# Shaping a nanobody against ribosomal protein bS20

The target is bS20, a protein of the small ribosomal subunit, here from Bdellovibrionota. The site is a largely helical surface where positively charged arginines and lysines lie among hydrophobic side chains.

Target sequence: MANHKSSEKRAKQDIKKNLVNKTNESKMKTSVKKVRDAVTAGDKTAAGEFFKAAQAELRKLAKTGVIKLNTAARRTARLAAQVNGVK

The binder is a nanobody, a single antibody domain with three recognition loops, CDR1 to CDR3.

Starting design: QVQLVESGGGLVQAGGSLRLSCAASRSIFSDNVIGWYRQAPGKQRELVADIDSSGFINYADSVKGRFTIARDNAKNTAYLQMNSLKPEDTAVYYCNAWSEEDLNFDLWGQGTQVTVSS

Predicted complex (target, then binder):
């Protein structure tokens, strides 16, 4: 229970948190791309399903502090508008 | 170092038109989402229109058919053509650029006042 062990545990936790944040950013980017591809293809059903996933990823990034709440809300609203515009 | 500068605001009678411009100090538009937002006194800032690098355009329902967004990447300028203006369009209009790739890139102009009198 020396200070060295506590510092080592903290360093490992920081590395793990950084990897989790980068993974969540990649999931968000993938989900957003799937929404945009489905919108371009005119597939409203697929776009809606991918939108739910993208919204969840944006919400997760905001909860963990990777992005601000206002950023998540703005990006979500833009995607929703794109989906709702599909014929 | 990058700045967005809005221009073209002013006072106009209801039914009139204005064209807002948003100029960037260096080439940033080709990779970013460019948007116009507005904030009326006592209200939250709201999206008016945006356009991404692929040309996907979104309009707020309240401005559809009256406003047109365009971008000129060669001139680092975005435009908002506002026709059939109504008193409820009165607000400060802000230009915004943000990156889908860089979550830390989110740039706002200082705003330009649009006032529509009846």
């Amino acid at each position: 229970m020396a200070n060295h062990k506590s510092s080592e545990k903290r360093a490992k936790q920081d590395i793990k948190k950084n990897l989790v944040n980068k993974t969540n950013e990649s999931k968000m980017k993938t989900s957003v791309k799937k929404v945009r591809d489905a919108v371009t293809a005119g597939d409203k059903t697929a776009a809606g399903e991918f939108f739910k996933a993208a919204q969840a990823e944006l919400r997760k990034l905001a909860k963990t502090g990777v992005i601000k709440l206002n950023t998540a809300a703005r990006r979500t609203a833009r995607l929703a508008a794109q989906v709702n515009g599909v014929k | 170092q990058v700045q967005l500068v809005e221009s073209g605001g002013g006072l106009v009678q209801a039914g009139g038109s204005l064209r807002l411009s948003c100029a960037a100090s260096r080439s940033i538009f080709s990779d970013n989402v460019i948007g116009w937002y507005r904030q009326a006194p006592g209200k939250q800032r709201e999206l008016v229109a945006d356009i991404d690098s692929s040309g996907f355009i979104n309009y707020a329902d309240s401005v559809k058919g009256r406003f047109t967004i365009a971008r000129d990447n060669a001139k680092n300028t975005a435009y908002l053509q506002m026709n059939s203006l109504k008193p409820e369009d009165t607000a400060v209009y802000y230009c915004n650029a943000w990156s889908e790739e860089d979550l830390n890139f989110d740039l706002w102009g200082q705003g330009t006042q649009v006032t529509v009198s009846s």

Every structure and binding outcome described here is computed, and none is measured. Residues are numbered sequentially along each chain, without an antibody numbering scheme. All substitutions are in the binder, and each mutant is compared with the template, meaning the best design so far.

## Around the target's arginines

What does F56R do in CDR2, where Phe56 only grazes the target's Arg78 and Gln82? Predicted binding is about the same, so the template stays. Arg56 hydrogen-bonds to Arg78 through the backbone, with no evident net benefit.

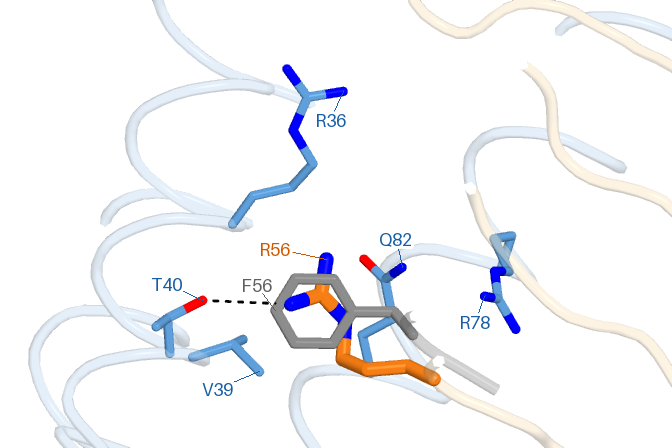
F56R near the target's Arg78 and Gln82, with the old side chain gray, the new one orange and target residues blue. Here and below, any dashes link polar atoms that lie close in one sampled model; the text counts only contacts that most of the models share.

The binder's Val33 rests against the target's Arg78, and its Glu100 forms a salt bridge, a pairing of opposite charges, with Arg36. How do V33Q and E100Q fare together? The mutant is predicted to bind worse and is dropped. It has no reliable modelled position on the target, and either substitution could be responsible.

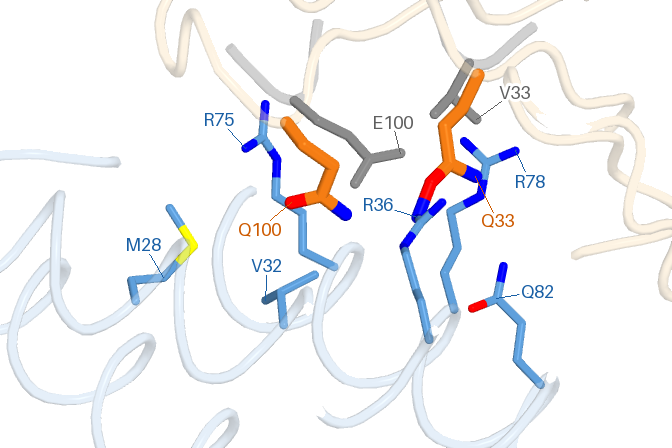
V33Q and E100Q, with the target's Arg36, Arg75 and Arg78.

Glu101 in CDR3 makes a backbone hydrogen bond to the target's Lys29. What follows from E101I? Predicted binding hardly moves, and the template stands. Ile101 keeps the bond and leans on Lys29, suggesting that this position does not need a negative charge.

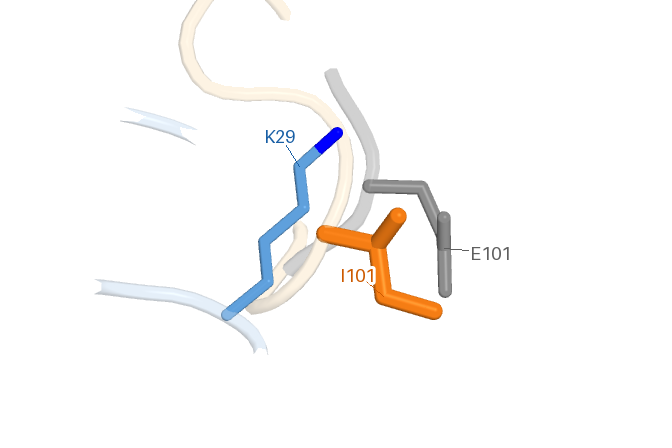
E101I beside the target's Lys29.

What about D50G, at a CDR2 aspartate that forms a salt bridge with the target's Arg78? This mutant is predicted to bind much worse and is discarded. No dependable binding arrangement emerges. Glycine has no side chain to offer the arginine, so the lost charge pair is a likely cause, though added backbone flexibility may contribute.

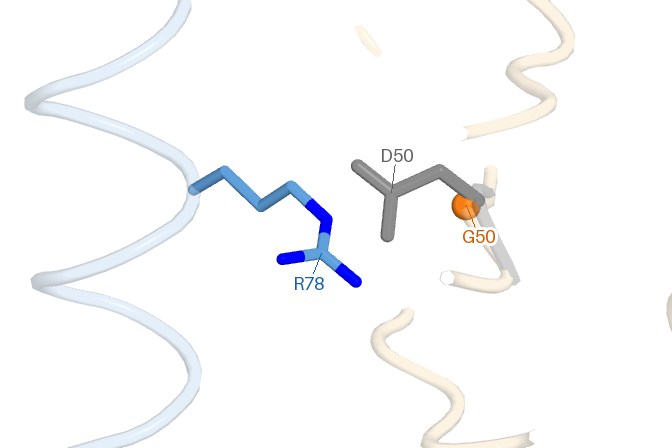
D50G beside the target's Arg78, with the mutant laid onto the template's pose.

Asp106 in CDR3 pairs with the target's Arg74. How does D106T compare? It is predicted to bind worse, so Asp106 stays. The mutant's placement is uncertain, but threonine plausibly falls short because it cannot balance the arginine's charge.

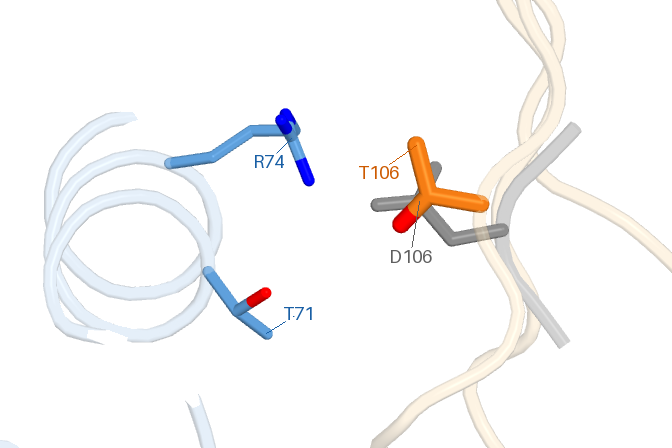
D106T with the target's Thr71 and Arg74.

What happens with E100I, at the glutamate that pairs with the target's Arg36? The mutant is predicted to bind worse and is set aside. Its position on the target is unresolved. A branched, nonpolar side chain may be a poor neighbour for the arginines here.

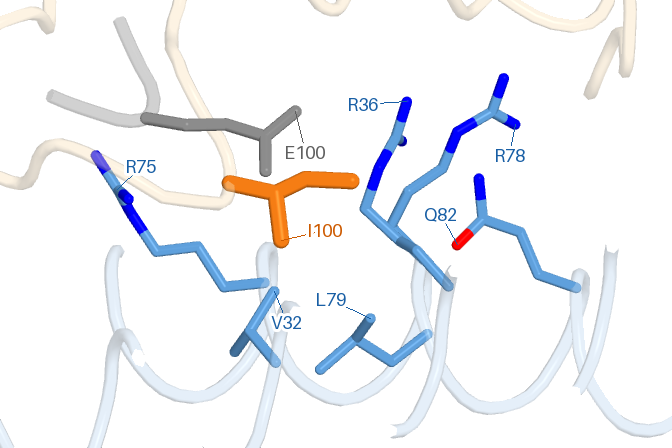
E100I among the target's Arg36, Arg75, Arg78 and Gln82.

The binder's Asp52 both packs against the target's Arg78 and forms a salt bridge with it, while Phe56 brushes Arg78 and Gln82. What comes of D52W with F56W? The pair is predicted to bind worse and is not kept. No trustworthy complex results. Lost charge and the bulk of two tryptophans are both possible reasons.

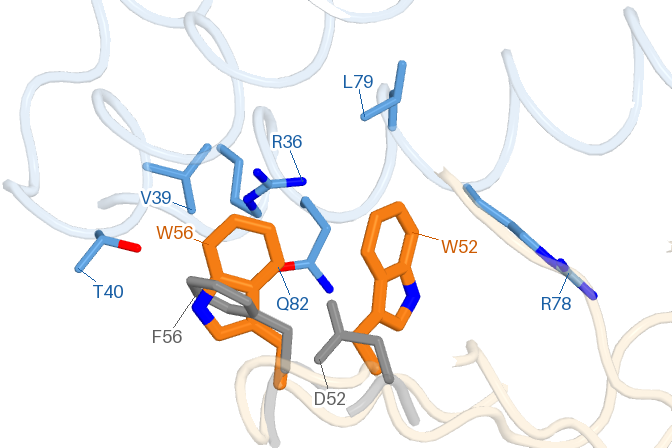
D52W and F56W near the target's Arg78 and Gln82.

How does E100Q behave alone, at the binder's salt bridge to the target's Arg36? Predicted binding is essentially unchanged, and the template remains. Gln100 just skims Arg36 and Arg75. Since glutamine is tolerated and isoleucine is not, polarity or shape seems to matter more than charge. This also points to V33Q, alone or in combination, as the cause of the earlier pair's decline.

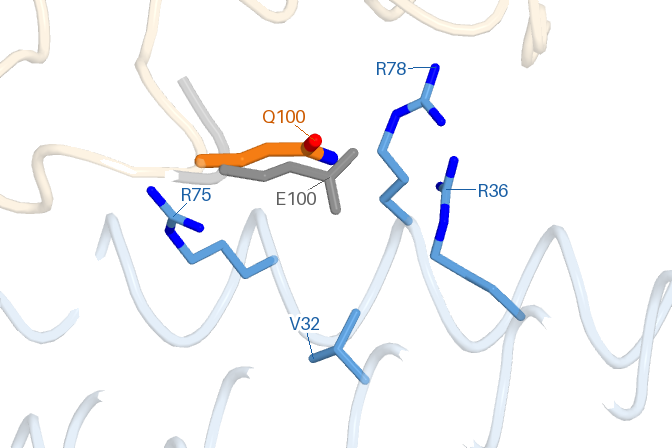
E100Q with the target's Val32, Arg36, Arg75 and Arg78.

Suppose F56Y accompanies D106M, changing a light contact with the target's Arg78 and Gln82 and the salt bridge to Arg74. What then? The mutant is predicted to bind worse and is left behind. It cannot be placed with confidence. Loss of the aspartate would fit the D106T result, although Tyr56 may share the blame.

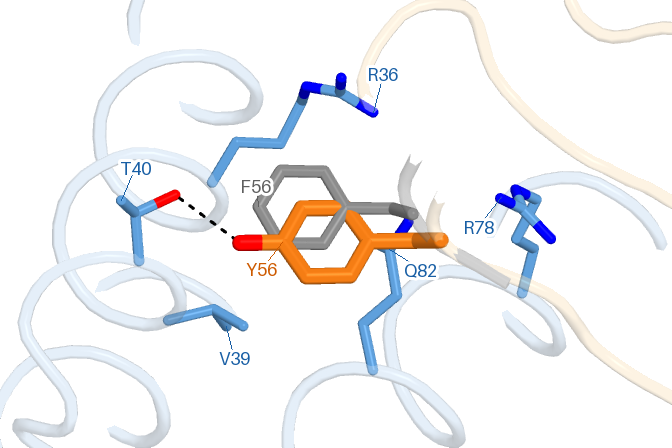
F56Y near the target's Arg78 and Gln82.

## CDR3 and the neighbouring CDR2

Asn96 in CDR3 lies at the fringe of the target's Arg74. What does N96L bring? The computed binding is much as before, so Asn96 stays. Leu96 packs against Arg74, but the binder's framework residue Tyr37 stops doing so. One contact seems simply to replace another.

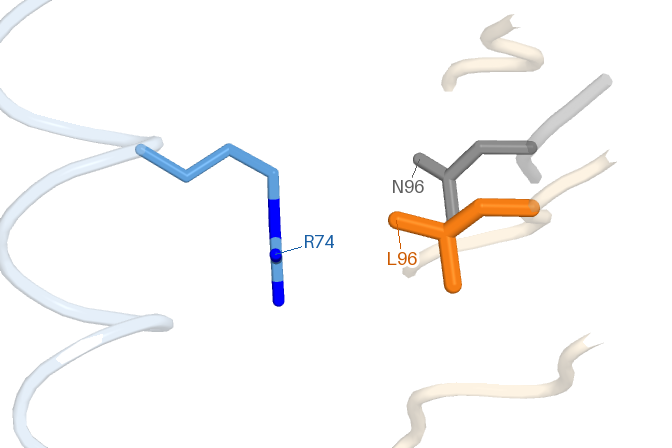
N96L beside the target's Arg74.

The binder's Ser54 has no lasting contact, and Ser99 makes a backbone hydrogen bond to the target's Arg75. What is the effect of S54W with S99Y? Predicted binding stays about level, and neither is adopted. Trp54 reaches the target's Arg36, while Tyr99 preserves the backbone bond. Both positions appear to have room for large rings.

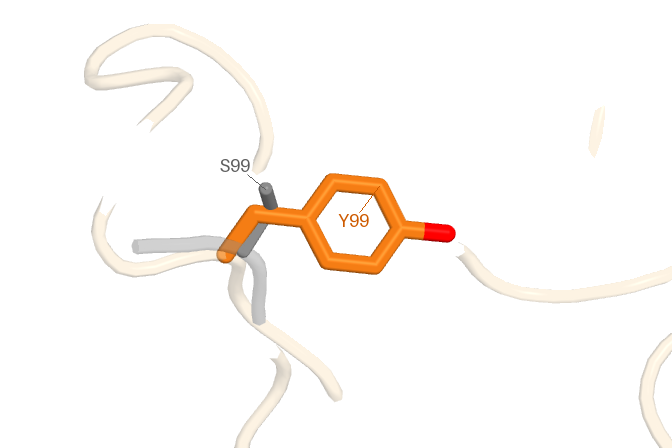
S99Y, with no target residue close enough to be drawn.

What results from N58V with E101L? The binder's Asn58 grazes the target's Arg78 and Ala81, and Glu101 has its backbone bond to Lys29. This mutant is predicted to bind better and becomes the template, carrying both substitutions. Val58 remains a marginal contact, whereas Leu101 packs against Lys29 and Val32. Leucine suits valine and the hydrocarbon stem of lysine, which offers a possible explanation, but the two substitutions cannot be credited separately.

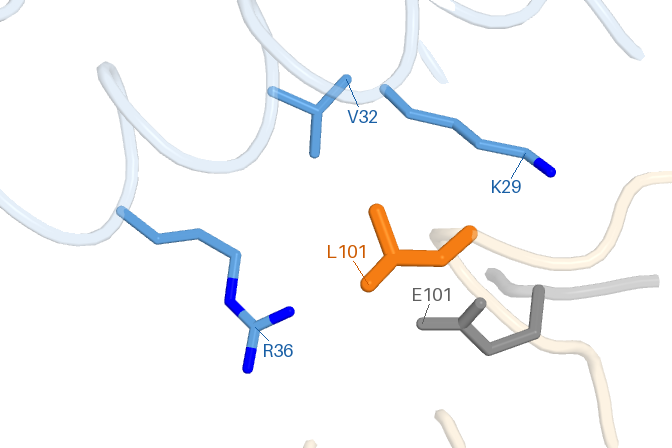
E101L with the target's Lys29, Val32 and Arg36.

Trp98 in CDR3 lies against the target's Arg74, Arg75 and Arg78. Where does W98Y lead? It is predicted to bind better and joins the template. Tyr98 packs only on Arg75, but contacts appear elsewhere: the binder's Asp31 forms a salt bridge with Arg36, its Glu100 hydrogen-bonds to Gln82, and its Leu101 reaches Lys33. The smaller ring may let the loops settle more closely on the target.

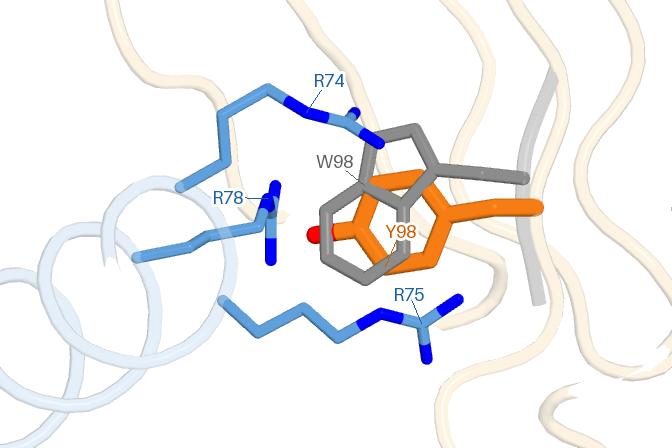
W98Y among the target's Arg74, Arg75 and Arg78.

The binder's Asp52 holds the target's Arg78 by charge and packing, and Tyr98 rests on Arg75. What do D52T and Y98G do together? The mutant is predicted to bind much worse and is rejected. Thr52 only brushes Gln82, and Gly98 only Arg78.

The surrounding contacts also shift. The binder's Asp31 loses its salt bridge, and Phe56 trades its contacts with the target's Arg78 and Ala81 for one with Val39. The binder's Tyr37 gains a hydrogen bond to Arg78 and Val58 packs on Ala81, but these apparently cannot make up for losing a charge pair and a ring at once.

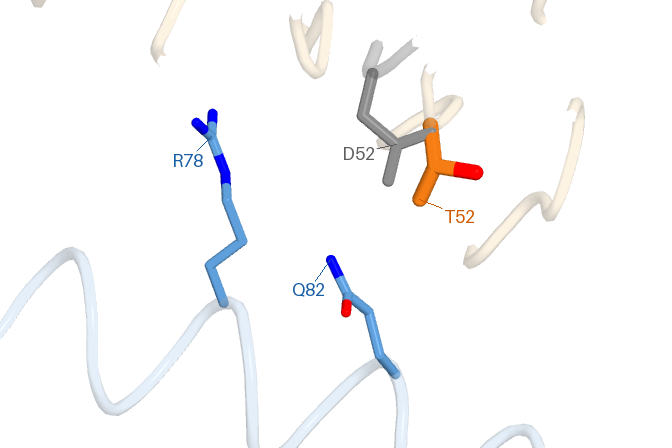
D52T with the target's Arg78 and Gln82.

## The middle of CDR3 and the flanking loops

Leu103 in CDR3 nestles against the target's Glu25, Met28, Ile67 and Arg75. How does L103I fare? The mutant is predicted to bind better and takes over as the template. Ile103 touches the same residues, while the binder's Leu101 extends its packing to Arg36. Isoleucine branches closer to the backbone and may steady the loop, though the contacts at 103 do not themselves explain the gain.

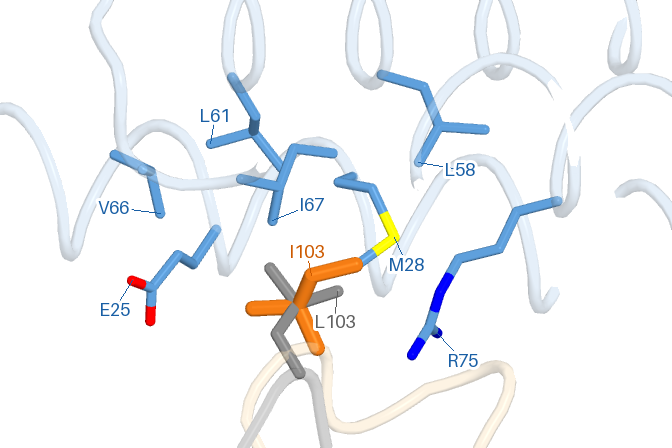
L103I with the target's Glu25, Met28, Ile67 and Arg75.

In this template, Phe56 makes a backbone hydrogen bond to the target's Arg78 and packs on Ala81 and Gln82, while the binder's Asp102 skims Arg75. What about F56M with D102E? Together they are predicted to bind much worse, and neither is retained. Met56 keeps the bond and Gln82 but gives up Ala81, which the binder's Val58 picks up. Glu102 forms a salt bridge with the target's Lys29, and Leu101 loses Arg36. The new charge pair might pull CDR3 out of place, but these modest changes do not clearly explain so large a drop.

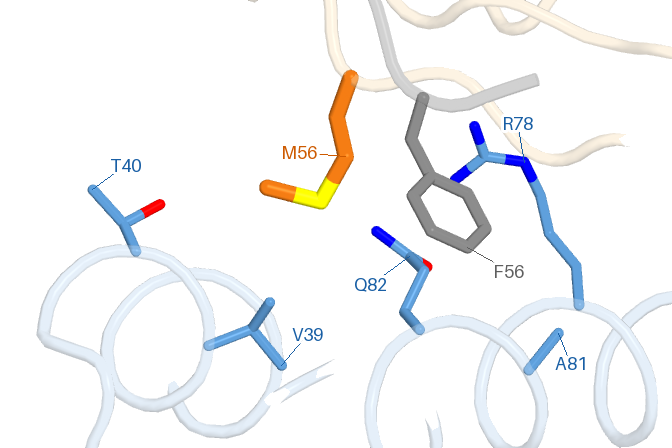
F56M with the target's Arg78, Ala81 and Gln82.

The binder's Leu101 now spans the target's Lys29, Val32, Lys33 and Arg36. What difference does L101I make? It is predicted to bind worse, so leucine stays. Ile101 retains only the two lysines. Leucine's more distant branch probably reaches surface that isoleucine misses, which also fits the lack of gain from E101I.

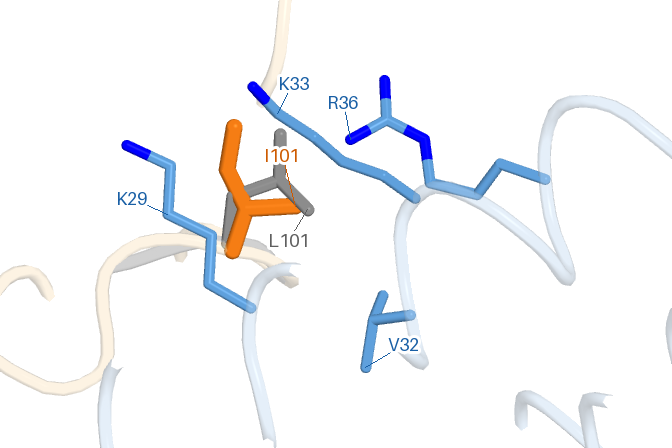
L101I with the target's Lys29, Val32, Lys33 and Arg36.

How do V33I and I103M act together, given that the binder's Val33 packs on the target's Arg78 and Ile103 on Glu25, Met28, Ile67 and Arg75? The mutant is predicted to bind much worse, leaving the template in place. Ile33 still meets Arg78, but Met103 loses Glu25. The binder's Tyr98 gains Arg74, while its Glu100 loses Gln82, Leu101 loses Arg36, and Asp106 loses a salt bridge it had acquired with Arg75. CDR3 seems to shift, and either substitution could be the trigger.

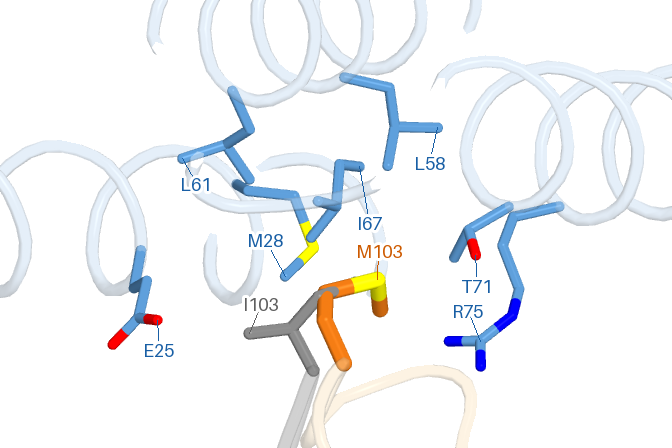
I103M with the target's Glu25, Met28, Ile67 and Arg75.

What does S54T change, at a CDR2 serine with no persistent target contact? Predicted binding is about equal, and the template is kept. Thr54 makes no lasting contact either, so its extra methyl group probably has nothing to meet.

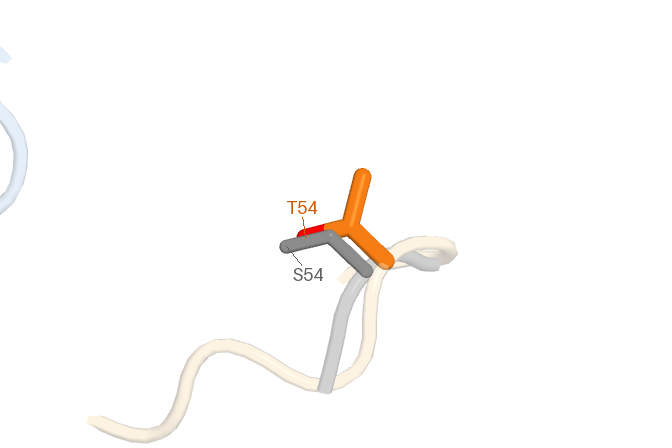
S54T, with no target residue close enough to be drawn.

## The interface as a whole

The best design carries N58V, W98Y, E101L and L103I. It is predicted to bind much better than the starting design, and its interface is modelled with confidence.

Final design: QVQLVESGGGLVQAGGSLRLSCAASRSIFSDNVIGWYRQAPGKQRELVADIDSSGFIVYADSVKGRFTIARDNAKNTAYLQMNSLKPEDTAVYYCNAYSELDINFDLWGQGTQVTVSS

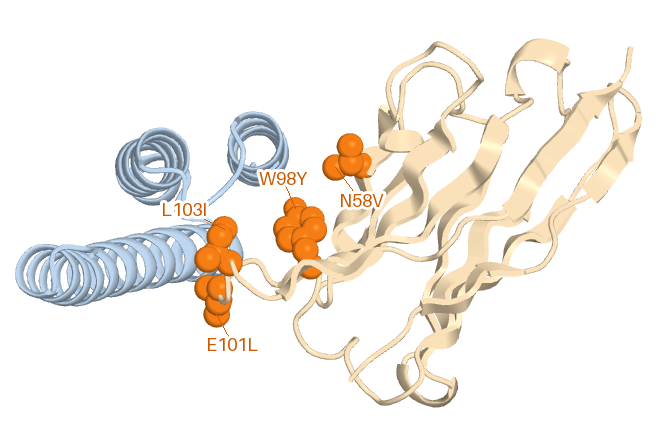
The final complex, with the target pale blue, the binder pale orange and side chains that differ from the start as orange spheres.

The predictions favor a binder that meets the target's arginines with both charge and packing. The binder's Asp50 and Asp52 pair with Arg78, with the compact Val33 alongside, and its Asp106 pairs with Arg74 and Arg75. The target's Arg36 is met by the binder's Asp31 and Glu100, though glutamine is tolerated at 100 in the starting design.

Among the binder's packing residues, shape counts. The predictions prefer tyrosine to tryptophan at 98, against the target's Arg75. They prefer leucine to isoleucine at 101, along the target's Lys29 to Arg36, but isoleucine to leucine at 103, against Met28 and Ile67. Phe56 covers the target's Ala81 and Gln82, while binder positions 54 and 99 appear permissive.

The predictions argue against removing the binder's aspartates at 50 and 106, or placing isoleucine at 100. Replacing Asp52 or Val33 also looks risky, although that evidence comes only from paired substitutions. An added contact or salt bridge is not enough by itself: the favored designs also preserve the fit of the surrounding loops.